Minibinder variants against a putative acetyltransferase

Target, a putative acetyltransferase: MSEEAARSREHSPAQEVTIRGRRPRDLSTLQRWLTDPQAEWRQWDAPYFPAATTTASLKAYVEHLARTPPDPHQRVIDLGGRCVGMVNRSEEEPAGGGWWDLGILLYDPALWGQGLGSSALTQWVQATFDETEAHVLTFTTWSGNERMIRAALRLGFQEAGRIREARVVGGQRFDSVRLDLLRREWTPREP

Starting minibinder, 86 residues: GILAEMKKVLSALKAGKFKAPVNVRYRLGFIQVVEGVVDAAQRASEAGDDKRVRELAATLRKMLRGYFAYDPDQLDRILALLPEDN

A model of the two together, with the target as the first chain:
Amino acid sequence: MSEEAARSREHSPAQEVTIRGRRPRDLSTLQRWLTDPQAEWRQWDAPYFPAATTTASLKAYVEHLARTPPDPHQRVIDLGGRCVGMVNRSEEEPAGGGWWDLGILLYDPALWGQGLGSSALTQWVQATFDETEAHVLTFTTWSGNERMIRAALRLGFQEAGRIREARVVGGQRFDSVRLDLLRREWTPREP
Amino acid sequence: GILAEMKKVLSALKAGKFKAPVNVRYRLGFIQVVEGVVDAAQRASEAGDDKRVRELAATLRKMLRGYFAYDPDQLDRILALLPEDN
């Protein structure tokens, strides 16, 4: 991780990510990442669920996105004009209760370990509090994804619950880990 | 027709008639991918490409078998909405 980051000078830590709506030019990049069955990000994004999508279905999905307006609850992580990942959010039932669950993914492992994920998550938390009536945000992951857990804790999330040994990954048992963050605990980030 | 059956599957999924253990927030949302497959089938039907519609229905059945593998009774129920053609 750190050796590859040092060799990738064009991805220096000083470069900033932003969160933006999907654009037509992102679709070829999304297709490459989503339809590659060997992409490393798949090992970290809820790998305990059986695969239910196929290359054919994911191609159809990307074609569908070309005909669909961008969803404000699903956005692109932008680095230097390139789509490098996505964020999403959804309100838990009932609507209006103010419980929003967040998701984040950086596709390219060369970008991991550089604070880019933390920066994107920070912006997504801020945007969600700014754009919705969210009272509490949640983030769910698994105990094997220590990088993501530490990133959330540094932002002020707290461990809200742990279901011991609930997830199987690679024949090994891991915990389901849920973290939460209250609106009143968040210090607004200004431009 | 096949397209109408695919649309019934999508509607049933969106209405919450089937319970799944998959957390769609951490992987590309299953229902969103099904929407894409149904949309592609709609476009193919409009173009008179019946072979493509059948291929997309097969894709949808494969998706459903993977998604509901954990619960054979639910799988049988949802596949009944999209019967295989002779």
């Amino acid at each position: 991780m750190s050796e590859e980051a040092a060799r990738s000078r064009e991805h220096s830590p000083a470069q900033e990510v932003t969160i933006r709506g999907r654009r037509p030019r992102d679709l070829s990049t999304l297709q490459r990442w989503l339809t590659d069955p060997q992409a490393e990000w798949r090992q970290w994004d809820a790998p305990y669920f059986p695969a239910a999508t196929t290359t054919a279905s994911l191609k159809a999905y990307v074609e569908h996105l070309a005909r669909t307006p961008p969803d404000p609850h699903q956005r692109v992580i932008d680095l230097g004009g390139r789509c490098v990942g996505m964020v999403n959010r959804s309100e838990e039932e009932p609507a209006g209760g103010g419980w929003w669950d967040l998701g984040i993914l950086l596709y390219d492992p060369a970008l991991w370990g550089q604070g880019l994920g933390s920066s994107a998550l920070t912006q997504w938390v801020q945007a969600t509090f700014d754009e919705t009536e969210a009272h509490v945000l949640t983030f769910t992951t698994w105990s094997g994804n220590e990088r993501m857990i530490r990133a959330a804790l540094r932002l002020g999330f707290q461990e809200a619950g742990r279901i011991r040994e609930a997830r199987v990954v690679g024949g090994q048992r891991f915990d389901s880990v849920r973290l939460d963050l209250l609106r009143r605990e968040w210090t607004p980030r200004e431009p | 027709g096949i397209l109408a059956e695919m649309k019934k599957v999508l509607s049933a999924l969106k209405a919450g008639k089937f319970k799944a253990p998959v957390n769609v927030r951490y992987r590309l949302g299953f229902i969103q991918v099904v929407e894409g497959v149904v949309d592609a089938a709609q476009r193919a039907s409009e173009a008179g490409d019946d072979k493509r519609v059948r291929e997309l229905a097969a894709t949808l059945r494969k998706m459903l078998r993977g998604y509901f593998a954990y619960d054979p009774d639910q799988l049988d129920r949802i596949l009944a909405l999209l019967p295989e053609d002779n």

The site comprised a target loop from F49 to T54, the following helix from A56 to R67, and an acidic patch at E92 and D101. Binder helix 2 lay against the target helix, with V33 on target T53, S57 and Y61. It also formed salt bridges from R25 to the acidic patch and from D39 to target R67. Binder helix 3 met target A52, T54, A56 and S57, while the loop before helix 2 reached target F49. All structures and binding effects here were inferred by computation, not observed in experiments.

Round 1. N23V, in the binder loop, was predicted to leave binding about the same. Asparagine had rested against target F49, which valine only grazed, while binder Y70 gained a contact with target P50. These changes may have offset each other. The starting design remained the running best.

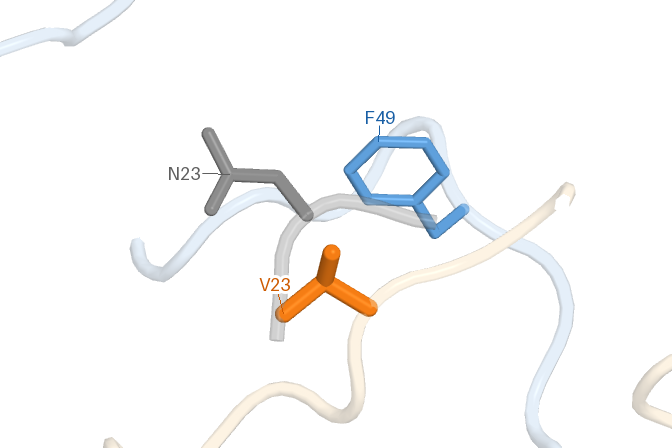
N23V beside target F49, with the old side chain gray, the new one orange and target residues blue. Each close-up shows one of several predicted models, with close polar atoms joined by dashes; the text follows the consensus of the predictions, so the two can differ.

Round 2. R27W/G36L/D39S, all in helix 2, was predicted to impair binding severely and was dropped. The variant could not be placed reliably, so its contacts were unknown. Previously, R27 had brushed target D45, G36 had sat near target A60, Y61 and H64, and D39 had bonded to target H64 and R67. Added bulk or the loss of the salt-bridging acid could have been responsible.

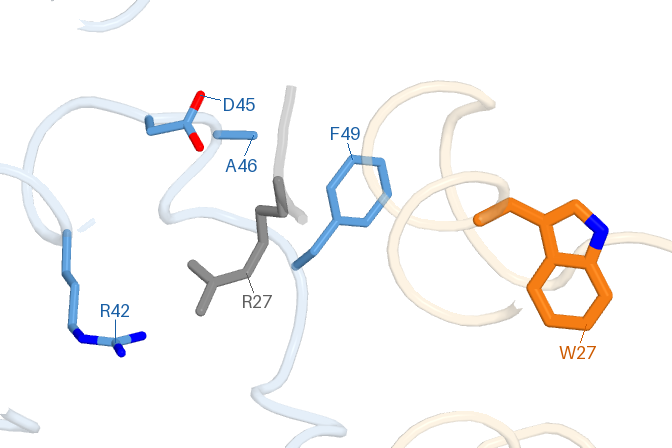
R27W laid onto the earlier design's pose, with target R42, D45, A46 and F49.

Round 3. N23F made no appreciable difference to predicted binding and was not kept. Phenylalanine lay against target F49 as asparagine had, and binder Y70 again reached target P50. An aromatic partner for F49 apparently offered little at this loop position.

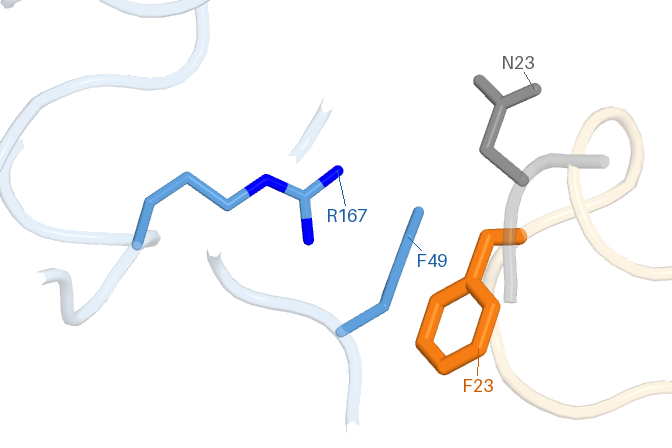
N23F with target F49 and R167.

Round 4. G66M, in helix 3, was predicted to improve binding and became the running best. Glycine had scarcely reached target A51 and A52, whereas methionine packed against both. Its flexible, nonpolar side chain probably filled space over the alanine methyl groups, and replacing glycine may also have steadied the helix.

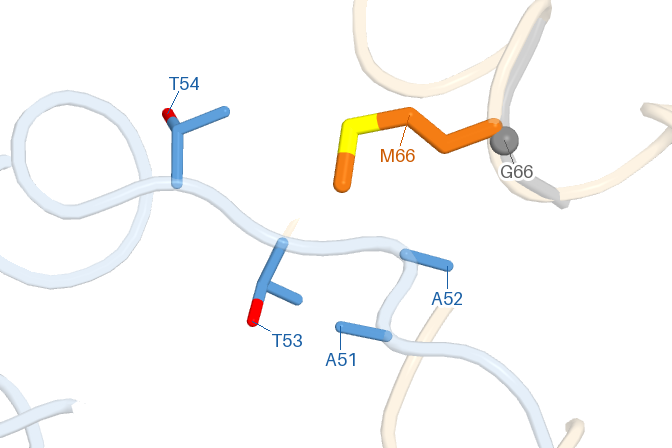
G66M with target A51, A52, T53 and T54.

Round 5. M63E, also in helix 3, was predicted to diminish binding sharply and was discarded. Methionine had rested on target S57. Glutamate kept that contact, reached target T53 and hydrogen-bonded to S57 and T54, including the T54 backbone. However, binder V22 lost its packing with target F49, as did binder V33 with target Y61. The new hydrogen bonds probably could not repay those losses and the cost of stripping water from a charged group.

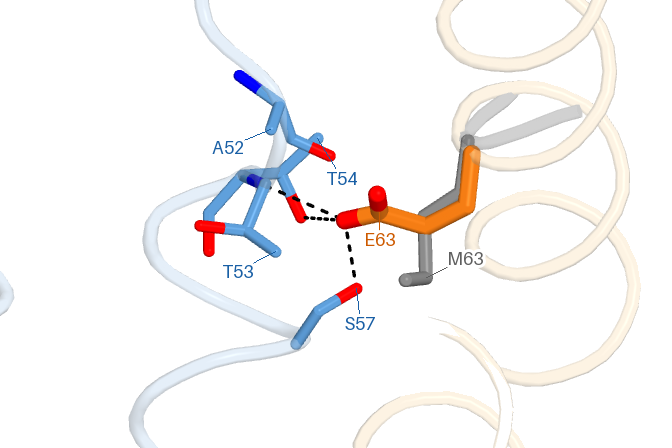
M63E with target A52, T53, T54 and S57.

Round 6. With P21I, in the binder loop, predicted binding stayed level, and the running best stood. Isoleucine made fuller contact with target F49 than proline had, suggesting again that more nonpolar surface around this ring was worth little.

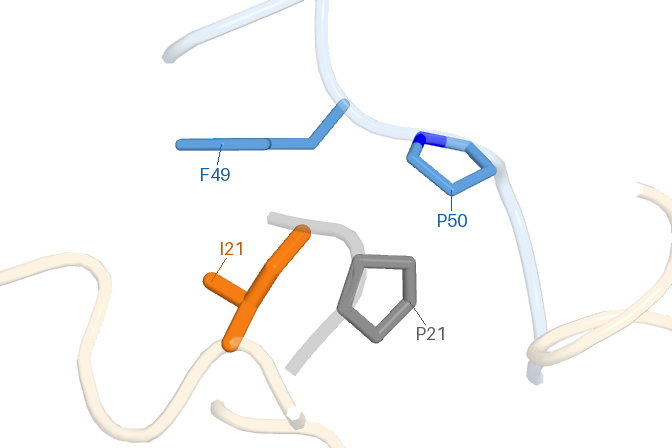
P21I with target F49 and P50, the old binder laid onto the new pose.

Round 7. The neighboring swap V22T was predicted to be roughly neutral for binding and was not adopted. Valine had leaned on target F49, while the similarly shaped but more polar threonine found no lasting partner. That contact appeared dispensable on its own.

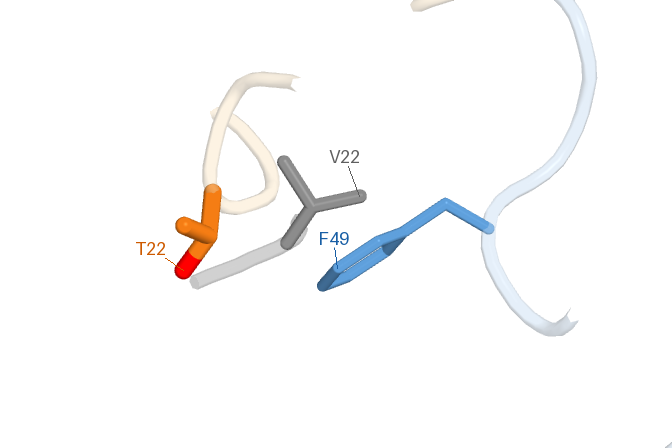
V22T with target F49.

Round 8. P21D/F30N/M66F was predicted to impair binding greatly and was set aside. No dependable model of the complex emerged. In the running best, P21 had skimmed target F49, F30 in helix 2 had covered target A52, and M66 had covered target A51 and A52. Polar groups beside this nonpolar loop, or a rigid ring in place of methionine, might have fitted poorly, but the effects were not separated.

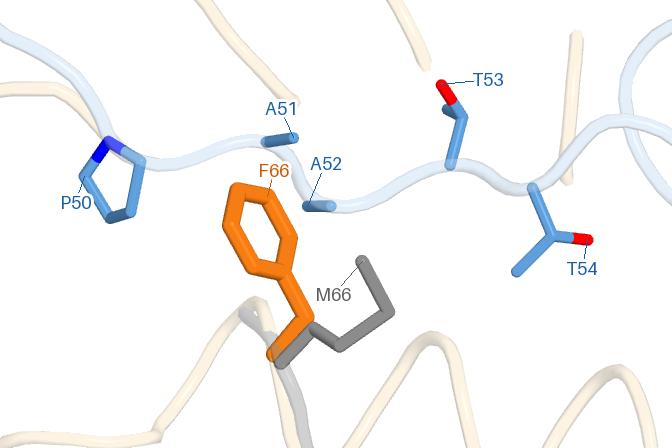
M66F laid onto the earlier design's pose, with target P50, A51, A52, T53 and T54.

Round 9. V33I/D39E/R43K, along helix 2, was predicted to boost binding, and all three swaps joined G66M in the running best. I33 kept valine's contacts with target T53, S57 and Y61, though not with L58. E39 preserved the hydrogen bond to target H64 and the salt bridge to target R67, and K43 still placed a positive charge near R67. The gains lay elsewhere: binder V24 met target E92, and binder R25 packed against and hydrogen-bonded to target N88. Together, these conservative swaps may have seated the helix better against the target's strands.

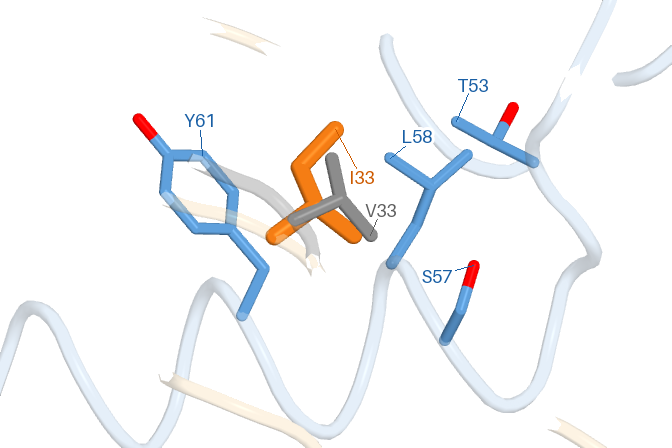
V33I with target T53, S57, L58 and Y61.

Round 10. K19R/I33N/M63T was predicted to diminish binding heavily and was not carried forward. The binder adopted a different pose. In its loop, where K19 had only brushed target E93, R19 formed a hydrogen bond to target S90 and a salt bridge to target E92. But N33 merely grazed the target helix, and T63 lost methionine's hold on target S57. Removing two nonpolar side chains from the middle of the interface probably outweighed the new polar contacts.

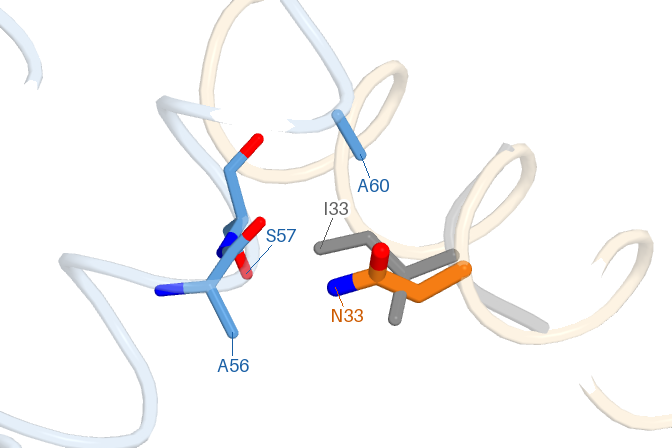
I33N with target A56, S57 and A60, the old binder laid onto the new pose.

Round 11. P21K/G36N/K43D was predicted to impair binding by a wide margin, so the running best was retained. The pose again differed. N36 hydrogen-bonded to target E63 and R67, whereas glycine had sat by target A60, Y61 and H64. Neither K21 nor D43 held a target contact, so reversing the charge at 43 produced no salt bridge with R67. A side chain at 36 may have prevented the helices from approaching closely, although it was not tested alone.

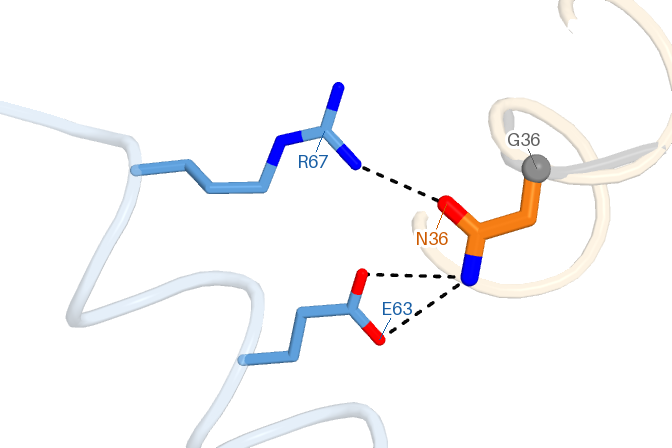
G36N with target E63 and R67, the old binder laid onto the new pose.

Round 12. Q32G/G36A/M66A was predicted to diminish binding strongly and was dropped. In helix 2, G32 lost glutamine's hydrogen bond to target Q74, and A36 pressed on target A60, Y61 and H64. A66 met target P50 and A52 in place of methionine's span from A51 to T53. The pose shifted, bringing binder R27 to target D45 and binder L28 to target L34 and Y61, but breaking the links to target E92 and N88 gained in round 9. Any of the swaps could have contributed.

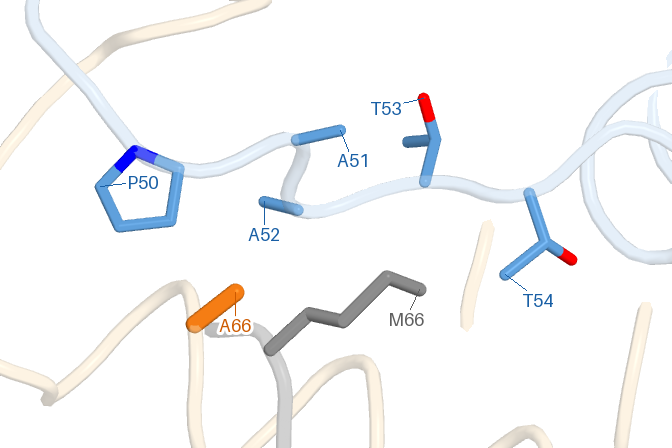
M66A with target P50, A51, A52, T53 and T54.

Round 13. I33V, a return to the starting residue, was predicted to impair binding severely, and isoleucine stayed. Valine still touched target T53, S57 and Y61, so its own contacts did not explain the loss. The binder shifted, however: its R27 reached target F49 and P50, while V22 left target F49, V24 left target E92, and R25 lost its hydrogen bond to target N88. Isoleucine's extra carbon seemed to help position helix 2, at least alongside E39 and K43.

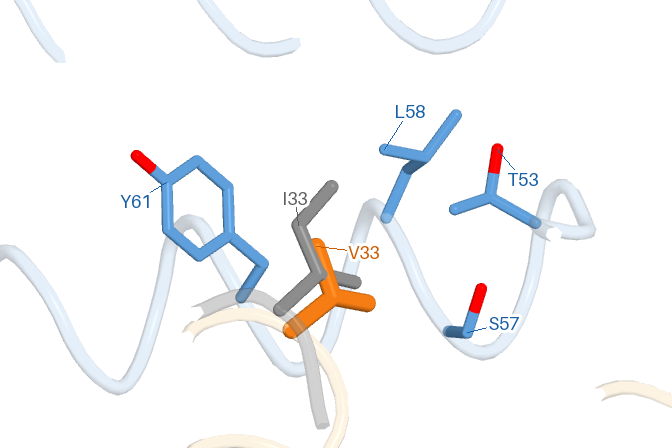
I33V with target T53, S57, L58 and Y61.

Round 14. N23T left predicted binding essentially unchanged and was not kept. Threonine sat against target F49 as asparagine had, consistent with the tolerance this loop position had shown for valine and phenylalanine.

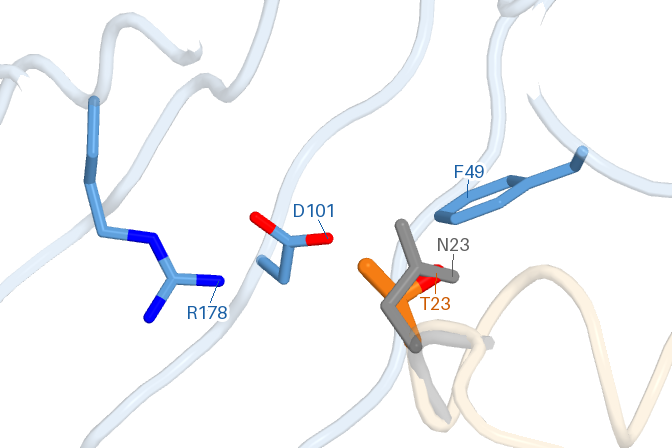
N23T with target F49, D101 and R178.

Round 15. M66G, restoring the starting glycine, was predicted to diminish binding greatly, and methionine was retained. Packing against target A51, A52 and T53 gave way to glancing contact with that loop. Binder Y26 and M63 picked up target A52, and binder Q32 picked up target Y61, but binder R25 lost its hydrogen bond to target N88 and its packing against target R89 and L102. Methionine may therefore have supported the fit well beyond its own patch.

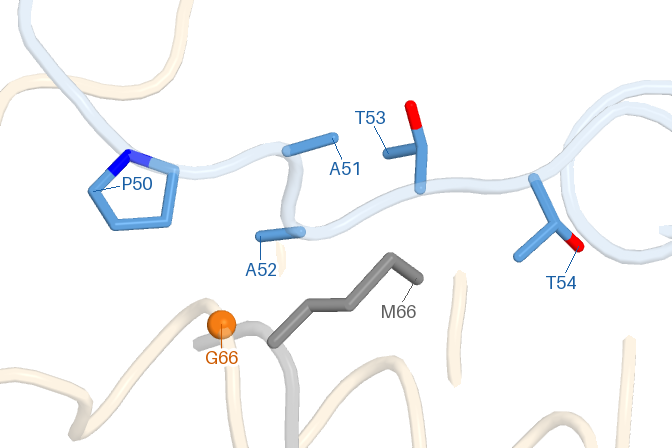
M66G with target P50, A51, A52, T53 and T54.

The best design overall came from round 9 and carried V33I/D39E/R43K/G66M. These swaps together were predicted to improve binding greatly over the start, and the interface was modelled with confidence.

Final sequence: GILAEMKKVLSALKAGKFKAPVNVRYRLGFIQIVEGVVEAAQKASEAGDDKRVRELAATLRKMLRMYFAYDPDQLDRILALLPEDN

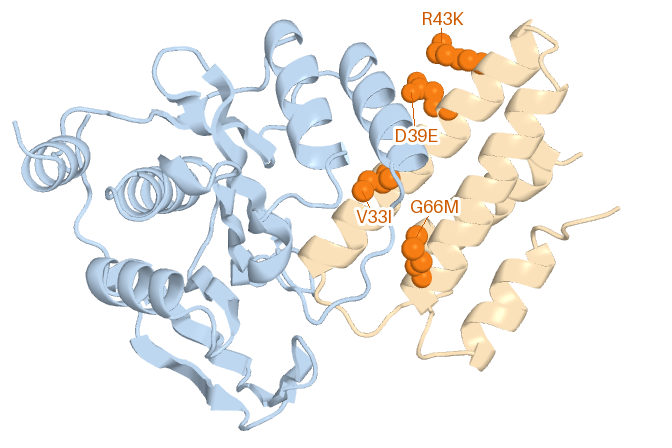
The final complex, with the target pale blue, the binder pale orange and the side chains that differ from the start as orange spheres.

For this target, the predictions favored well-fitted nonpolar side chains at three binder positions: isoleucine at 33 against target T53, S57 and Y61, methionine at 63 against target S57, and methionine at 66 over target A51 to T53. The best design also had binder R25 bonded to target N88 and D101, binder Q32 to target Q74, and an acid at 39 to target H64 and R67, though none was tested alone. Binder positions 21 to 23 tolerated each single swap tried, without benefit. The predictions disfavored glutamate at 63, valine at 33 in the final background, and glycine at 66. Replacing binder G36 or F30 also looked risky, but that evidence came only from combined swaps. New hydrogen bonds and salt bridges were not favored when they came at the expense of the central packing or the seating of helix 2.